# Mutating a nanobody against ribonuclease VapC

The target is bacterial ribonuclease VapC.

Target sequence: MILIDSDVLLDVALRQEPFFRESATFLLEAERSPEPACIAWHSVSNVYYVARRRDPDADARGFILSLLEWAAISPTSTESVRYAASLPMDDFEDALQVAAAEACGARHIVTRNLRDYERSPIRAIGPQEALGEAH

Starting nanobody sequence: QVQLQESGGGLVQAGGSLRLSCAASGFSFSLNVMGWYRQAPGKEREFVAAISRTGITKYADSVKGRFTISRDNAKNTVYLQMNSLKPEDTAVYYCAADFLLRRDNFLYWGQGTQVTVSS

Folding the sequences together gives this model.
């Protein structure tokens, strides 16, 4: 089980260079992988909002539905938020990602922003490192 | 890998109709948007039509009202019904796909199918 951070999803949705190719390659291979993937509930909101702001015709709902054909939403609860609030992390949104990773039993958080997770109890890896381990 | 295979091109008289098909294989995530571009000899490739997974459509002004795009999500297939064809519609038609509907060129392309409209 892996948790995919919002930044990796947004790299693809917004075609953000120079990260786009690496993040897109990772997501395409994750769909094929026998290892299950989860997305945090709040990442869905972030992806929708940001994609719609760039282009209202982008069909952000279709993008989200296509992700959900192979990835699941992490089963977070009230206890997940309490857990996130206890973490020694400066950014609470990132702490909520760690809590989502805990709720789905993820061994890794796949993120482009490894520094943000330095104090995370769950190991964060980049998309390129994740591709190497998926093989 | 996304693979796109066009079919249904050919020679047709002005005023006639053709239906193009594009069968896609690959990751469902990369096929959220499917569509068609075309390129006439000596011209730049231009957008024709696109349809998203949820059915949002866009058309170029030059084909609006004459062409209809549709898709079958279960088969990962997109169709272009081309009616009232004109000699100006003569081009190689490319199936295309992307993660999101956008105004710029799409990321994935088929090899193209020739449509020739005679006077």
């Amino acid at each position: 089980m892996i948790l995919i951070d919002s930044d990796v999803l947004l790299d693809v949705a917004l075609r953000q260079e120079p990260f786009f190719r690496e993040s897109a390659t990772f997501l395409l291979e994750a769909e094929r992988s026998p290892e299950p993937a989860c997305i945090a509930w709040h990442s869905v909101s972030n992806v929708y909002y940001v994609a719609r702001r760039r282009d209202p015709d982008a069909d952000a709902r279709g993008f989200i539905l296509s992700l959900l054909e192979w990835a699941a939403i992490s089963p977070t609860s009230t206890e997940s938020v309490r857990y996130a609030a206890s973490l020694p992390m400066d950014d609470f949104e990132d702490a909520l990602q760690v809590a989502a990773a805990e709720a789905c039993g993820a061994r890794h958080i796949v993120t482009r922003n490894l520094r943000d997770y330095e104090r995370s109890p769950i190991r964060a890896i980049g998309p390129q490192e994740a591709l190497g381990e998926a093989h | 890998q996304v693979q796109l295979q066009e079919s249904g091109g050919g020679l047709v008289q002005a005023g006639g109709s053709l239906r193009l098909s594009c069968a896609a294989s690959g990751f469902s995530f990369s096929l959220n948007v499917m569509g068609w571009y075309r390129q006439a000899p000596g011209k730049e490739r231009e957008f024709v039509a696109a349809i998203s997974r949820t059915g949002i459509t866009k058309y170029a002004d030059s084909v609006k009202g004459r062409f209809t795009i549709s898709r079958d999500n279960a088969k990962n297939t997109v169709y272009l019904q081309m009616n009232s064809l004109k000699p100006e519609d003569t081009a190689v038609y490319y199936c295309a796909a992307d993660f999101l509907l956008r105004r710029d060129n799409f990321l994935y392309w088929g090899q193209g199918t020739q449509v020739t409209v005679s006077s």

All structures and binding effects here are computed, and only experiments could confirm them.

## Round 1: L100→K and L101→V

Binder L100 rests against target A13, A58 and F63, while L101 touches A58 and shares a backbone-to-backbone hydrogen bond with it. They become lysine and valine.

Predicted binding is greatly reduced, and the variant has no reliable pose. A charge among nonpolar side chains is probably costly, although the branched valine could also disturb the backbone pairing.

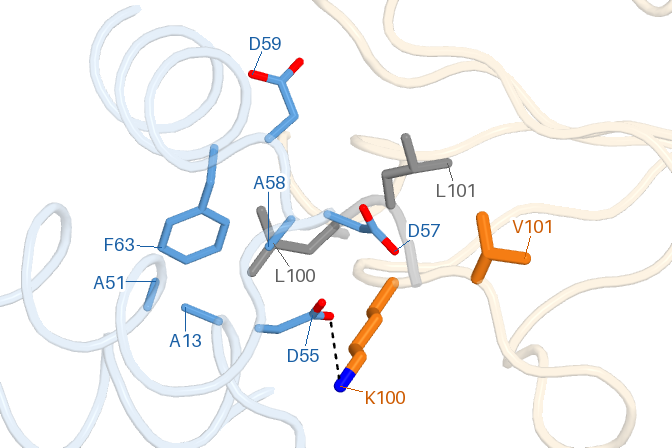
L100→K and L101→V near target A13, A58 and F63, with old side chains in gray, new ones in orange and target residues in blue. These views use one predicted model apiece and draw its polar contacts as dashes; the discussion ignores those that don't recur across predictions.

## Round 2: F27→Y

This mutation adds a hydroxyl to F27, a CDR1 residue lying against target L28, E31 and R32.

Predicted binding is essentially unchanged, so the parent stays. The tyrosine hydrogen-bonds to target S66 and contacts E69. Binder T54 gains a backbone hydrogen bond to target D59, while binder S28 loses its own to target E31, changes that may cancel.

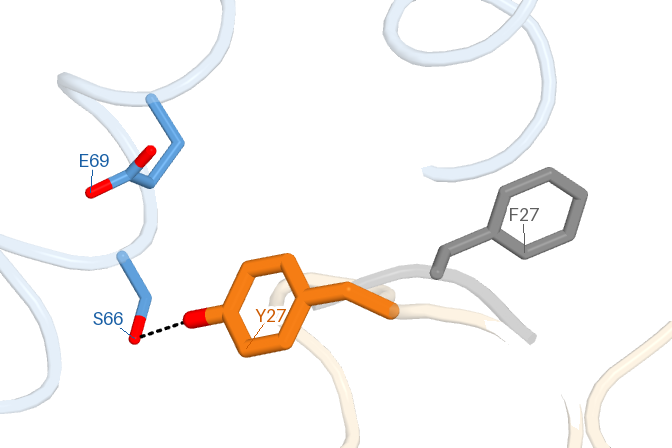
F27→Y beside target S66 and E69, with the parent overlaid on the new pose.

## Round 3: F29→V

The ring of binder F29 sits among target V12, L27, F63, S66 and L67, and its backbone hydrogen-bonds to E31. Valine takes its place.

The variant comes out far behind in the prediction and cannot be placed with confidence. Valine is probably too short to fill this largely hydrophobic patch.

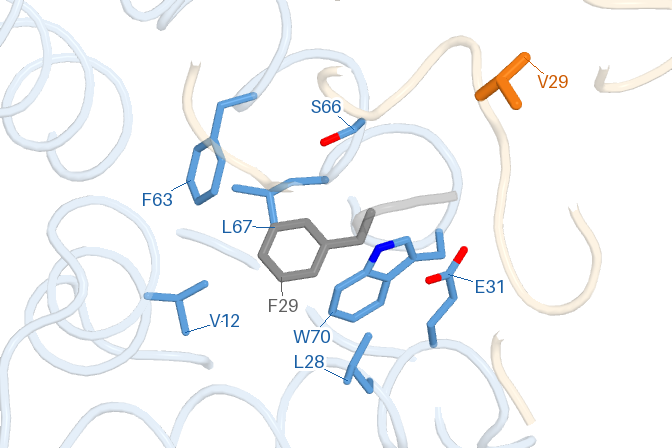
F29→V near target V12, F63 and L67, with the variant overlaid on the parent's pose.

## Round 4: Y108→S

Serine replaces Y108, which ends CDR3 and only grazes target L28.

The prediction puts the two designs about level, and the parent is retained. Serine makes no lasting target contact, suggesting that the ring contributes little in this parent.

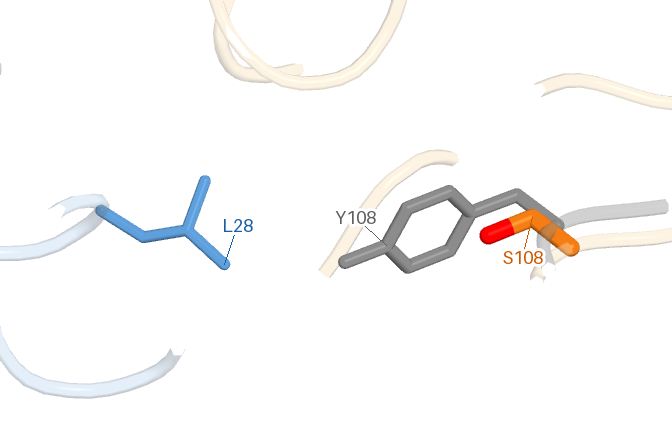
Y108→S beside target L28.

## Round 5: K58→N and L100→E

Asparagine replaces binder K58, which forms a salt bridge with target D57. Glutamate replaces binder L100, next to target A13, A58 and F63.

The pair reduces predicted binding and leaves the pose uncertain. Both charges at position 100 have now accompanied a setback, consistent with a nonpolar site, though neither is tested alone and removing the salt bridge may also matter.

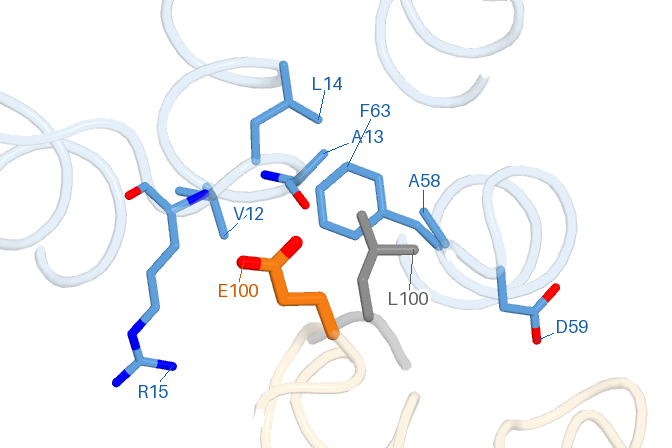
L100→E with target A13, A58, D59 and F63.

## Round 6: F99→L and L107→W

In CDR3, F99 nestles among target V12, F20, A24, L28 and F63, and binder L107 also touches F20. The first shrinks to leucine and the second grows to tryptophan.

This design falls behind in the prediction, with no dependable geometry to inspect. Leucine may underfill the hydrophobic site, tryptophan may crowd its edge, or both.

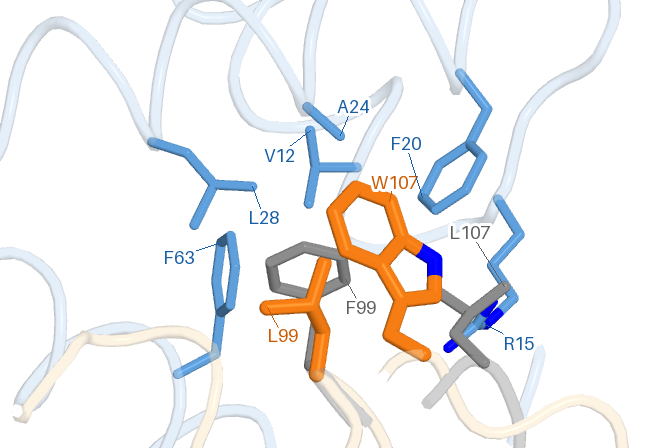
F99→L and L107→W with target V12, F20, L28 and F63.

## Round 7: T54→Y and D98→W

Binder T54 hydrogen-bonds to target D59, and binder D98 forms a salt bridge with target R15. They become tyrosine and tryptophan.

Predicted binding drops sharply, and no trustworthy pose emerges. Tryptophan cannot preserve the charge pair, and either ring may be too bulky, but the effects cannot be separated.

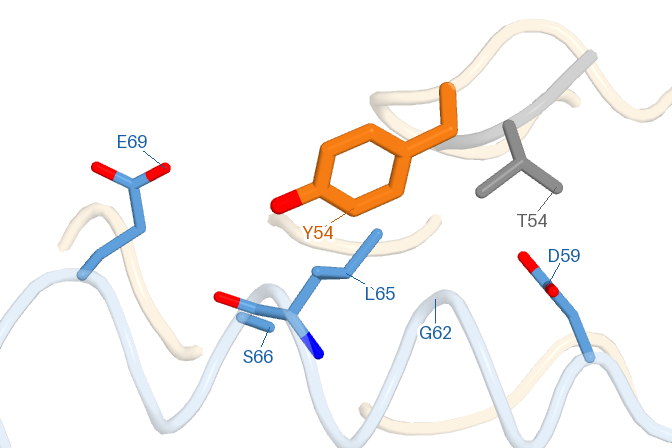
T54→Y with target D59, G62 and L65.

## Round 8: S28→Y and N105→Q

Binder S28 hydrogen-bonds to target E31 and E69, while binder N105 just brushes target R15. Tyrosine and glutamine replace them.

Predicted binding hardly moves, and neither mutation is kept. Y28 retains a backbone hydrogen bond to target E31 but loses serine's side-chain bonds. Q105 gains a backbone bond to target R15, which may compensate.

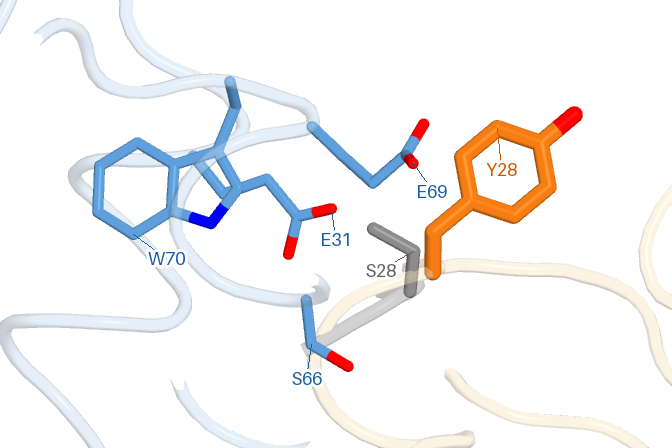
S28→Y with target E31, E69 and W70.

## Round 9: F29→L and N105→H

Leucine replaces binder F29 in the patch around target F63 and L67, and histidine replaces binder N105 at the fringe of target R15.

The parent comes out ahead in the prediction, and the variant's placement is unresolved. Together with the valine result, this suggests that position 29 needs a large ring, although the histidine may share responsibility.

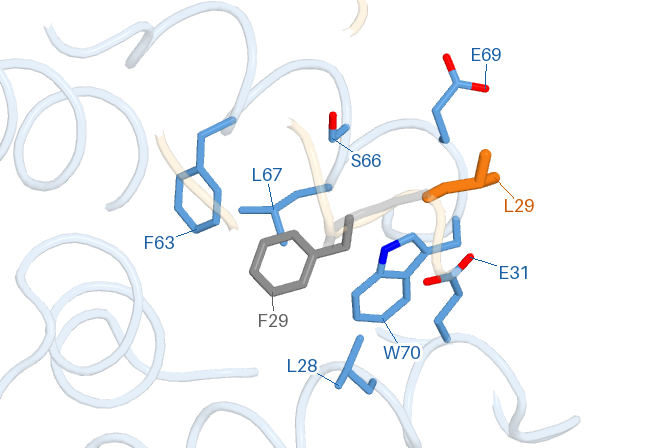
F29→L with target F63, L67 and W70.

## Round 10: N32→V and R103→K

Binder N32, which lies against target G62, becomes valine. Binder R103, salt-bridged to target D57, becomes lysine.

Predicted binding is reduced. Neither new residue holds a steady contact, and although binder Y108 gains packing against target L28, binder F27 and F29 lose some of theirs and S52 loses its hydrogen bond to target D59. Lysine may lack arginine's reach, and valine may suit the polar surroundings poorly.

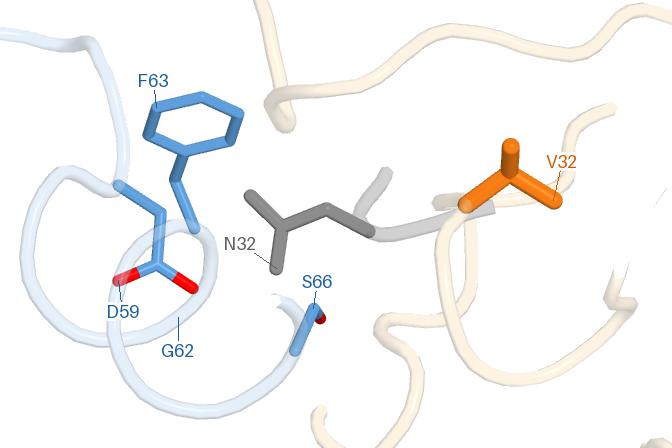
N32→V with target D59, G62, F63 and S66.

## Round 11: F99→M and L107→W

Methionine now replaces binder F99 in the site lined by target V12, F20 and F63. Binder L107, beside target F20, again becomes tryptophan.

The variant trails in the prediction and lacks a convincing pose. A flexible chain may substitute poorly for a flat ring, but both variants at position 99 carry W107, which could itself explain the losses.

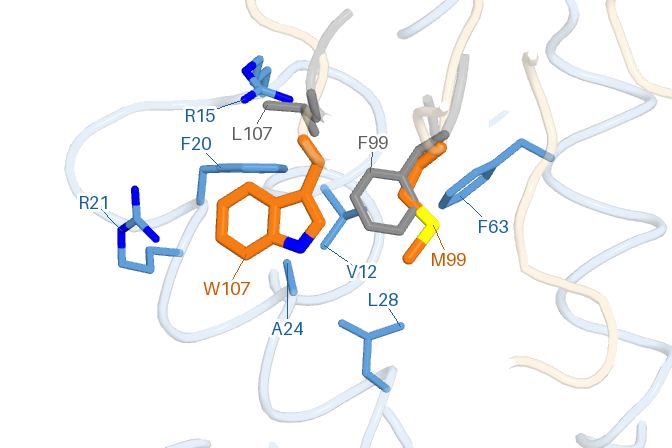
F99→M and L107→W with target F20, R21, A24 and F63.

## Round 12: L107→A

Binder L107, in contact with target F20, is trimmed to alanine.

Predicted binding improves, and this variant becomes the parent. A107 still touches F20 and adds a backbone hydrogen bond to target R21. CDR1 also shifts: its F29 and S30 gain backbone bonds to target S66 and E31, respectively, while its F27 leaves target L28, E31 and R32. The smaller side chain may let the loops settle where their backbones can bond.

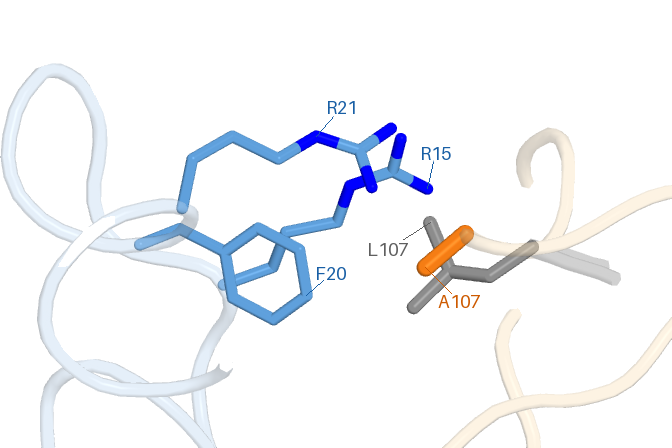
L107→A with target R15, F20 and R21.

## Round 13: S52→T and T54→R

In CDR2, S52 and T54 both hydrogen-bond to target D59. They become threonine and arginine.

The pair comes out ahead in the prediction and is carried forward. T52 preserves the hydrogen bond, while R54 forms a salt bridge with D59 and touches target G62. The charge pair plausibly outweighs repulsion from nearby target R61, though threonine may also contribute.

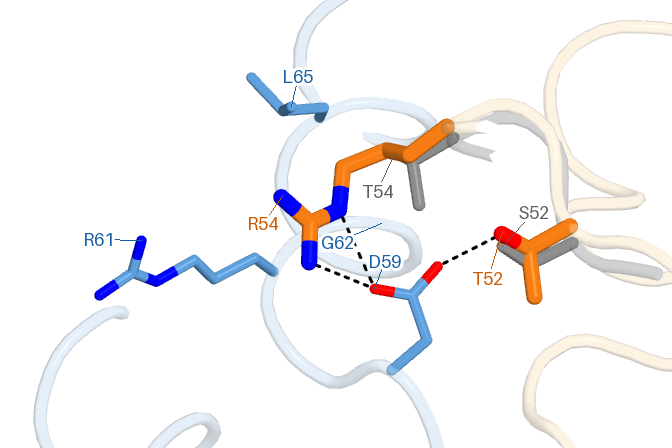
S52→T and T54→R with target D59, R61 and G62.

## Round 14: L100→M

Methionine replaces binder L100 against target A13, A58 and F63.

The mutation reduces predicted binding. Methionine keeps those neighbors and also reaches target A51, D59 and A60, but binder N32 and T52 lose their hydrogen bonds to D59, with N32 bonding to target S66 instead. The longer chain seems to gain packing at the expense of the polar network.

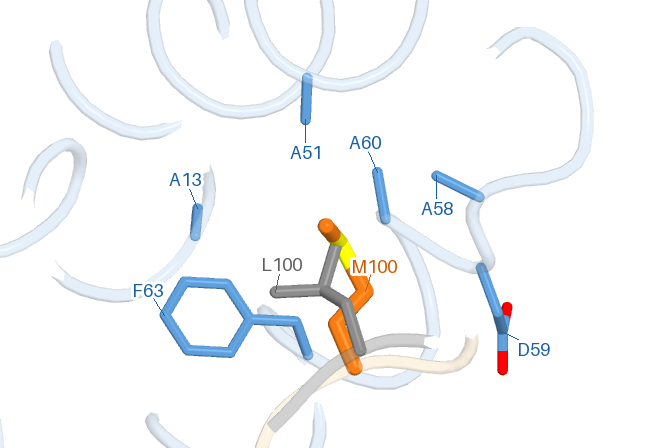
L100→M with target A13, A51, D59 and F63.

## Round 15: V33→A and F106→M

Binder V33 has no persistent target contact, and binder F106 only skims target R15. They become alanine and methionine.

Predicted binding is improved, making this the new parent. Neither residue engages the target more than before. Elsewhere, binder F29, R54 and K58 gain packing against target W70, D59 and D57, respectively, and R54 leaves target G62. The local contacts do not explain the gain, which may reflect an indirect adjustment of the loops.

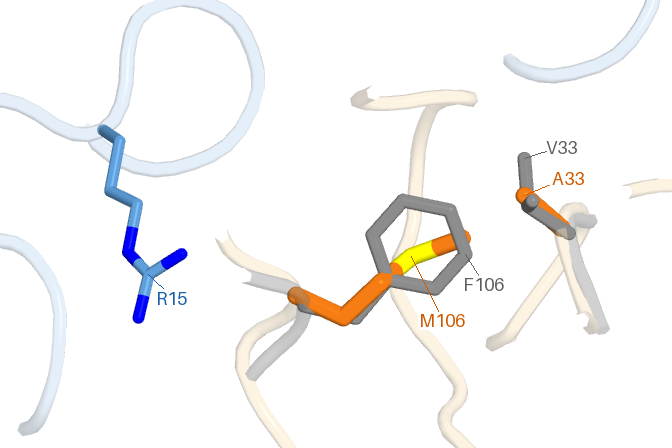
V33→A and F106→M with target R15.

## Round 16: L101→Y and M106→N

Tyrosine replaces binder L101, whose backbone pairs with that of target A58. Asparagine replaces binder M106, in glancing contact with target R15.

The prediction places this variant far behind, without a well-defined pose. As in round 1, changing L101 may upset the backbone pairing, but a second mutation again clouds the cause.

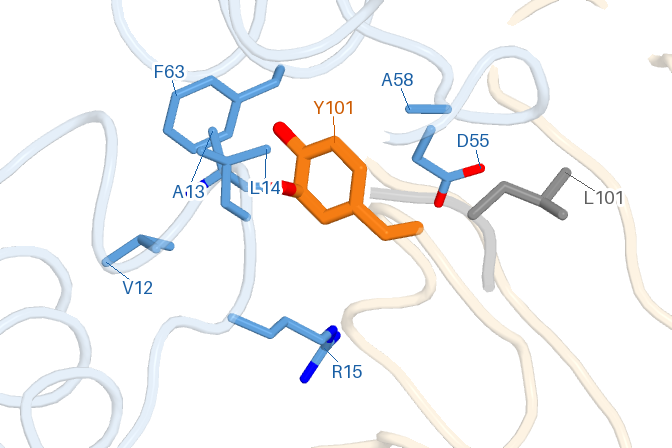
L101→Y with target A13, D55 and A58.

## Round 17: T52→N and R102→W

Binder T52 hydrogen-bonds to target D59. Binder R102 bonds to the backbone of target V12 and A13 and lies against R15 despite their like charges. The mutations introduce asparagine and tryptophan, respectively.

A large reduction in predicted binding follows. N52 touches D59 without a hydrogen bond, and W102 makes only marginal contact with target D55. The lost hydrogen bonds probably cost more than relieving the repulsion gains.

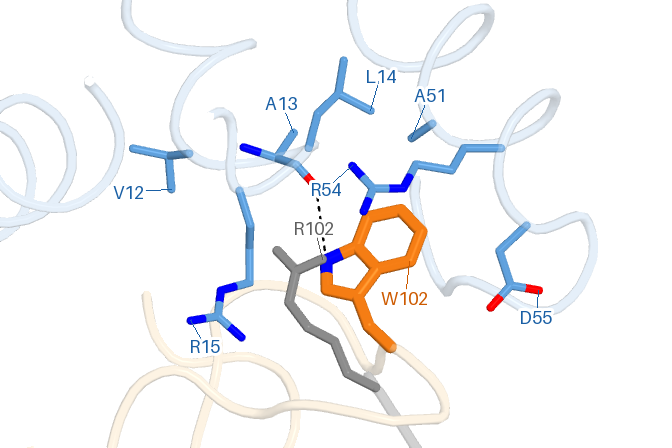
R102→W with target V12, A13, R15 and D55.

## The resulting design

The best design is the parent from round 15, carrying V33→A, S52→T, T54→R, F106→M and L107→A. It comes out far ahead of the starting nanobody in the prediction, with a confidently modelled interface.

Final sequence: QVQLQESGGGLVQAGGSLRLSCAASGFSFSLNAMGWYRQAPGKEREFVAAITRRGITKYADSVKGRFTISRDNAKNTVYLQMNSLKPEDTAVYYCAADFLLRRDNMAYWGQGTQVTVSS

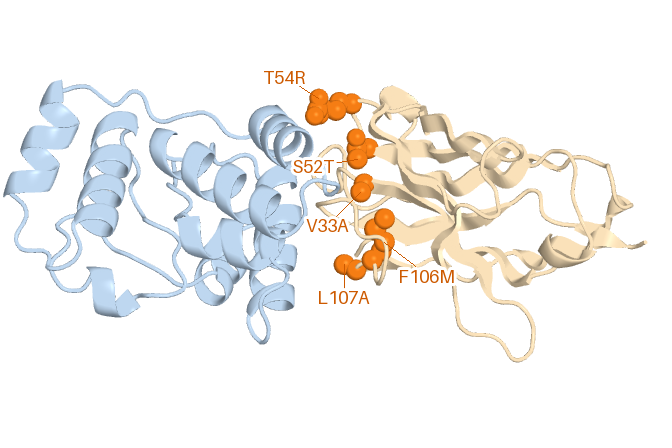
The whole final complex, with the target in pale blue, the binder in pale orange and the mutated side chains as orange spheres.

## What VapC wants from a binder

The predictions favor a hydrophobic center built from binder F29 against target W70, F99 among target V12, F20, L28 and F63, and L100 beside target A13 and A58. Single mutations support phenylalanine at 29 and leucine at 100, whereas the evidence for F99 and L101 comes only from paired changes.

Around that center, they favor well-matched polar groups. Target D59 takes hydrogen bonds from binder N32 and T52 and a salt bridge from R54. Binder R53, K58 and D98 pair with target E69, D57 and R15, respectively, while binder L101 and R102 bond to the target backbone. Alanine is preferred to leucine at binder position 107, and A33 with M106 helps as a pair.

In the starting nanobody, positions 27, 28 and 108 tolerate the substitutions tried. The predictions argue against shrinking F29, placing a charge or a longer chain at 100, pairing a bulky 107 with loss of the ring at 99, and trading the polar contacts at 98 or 102 for large aromatic side chains.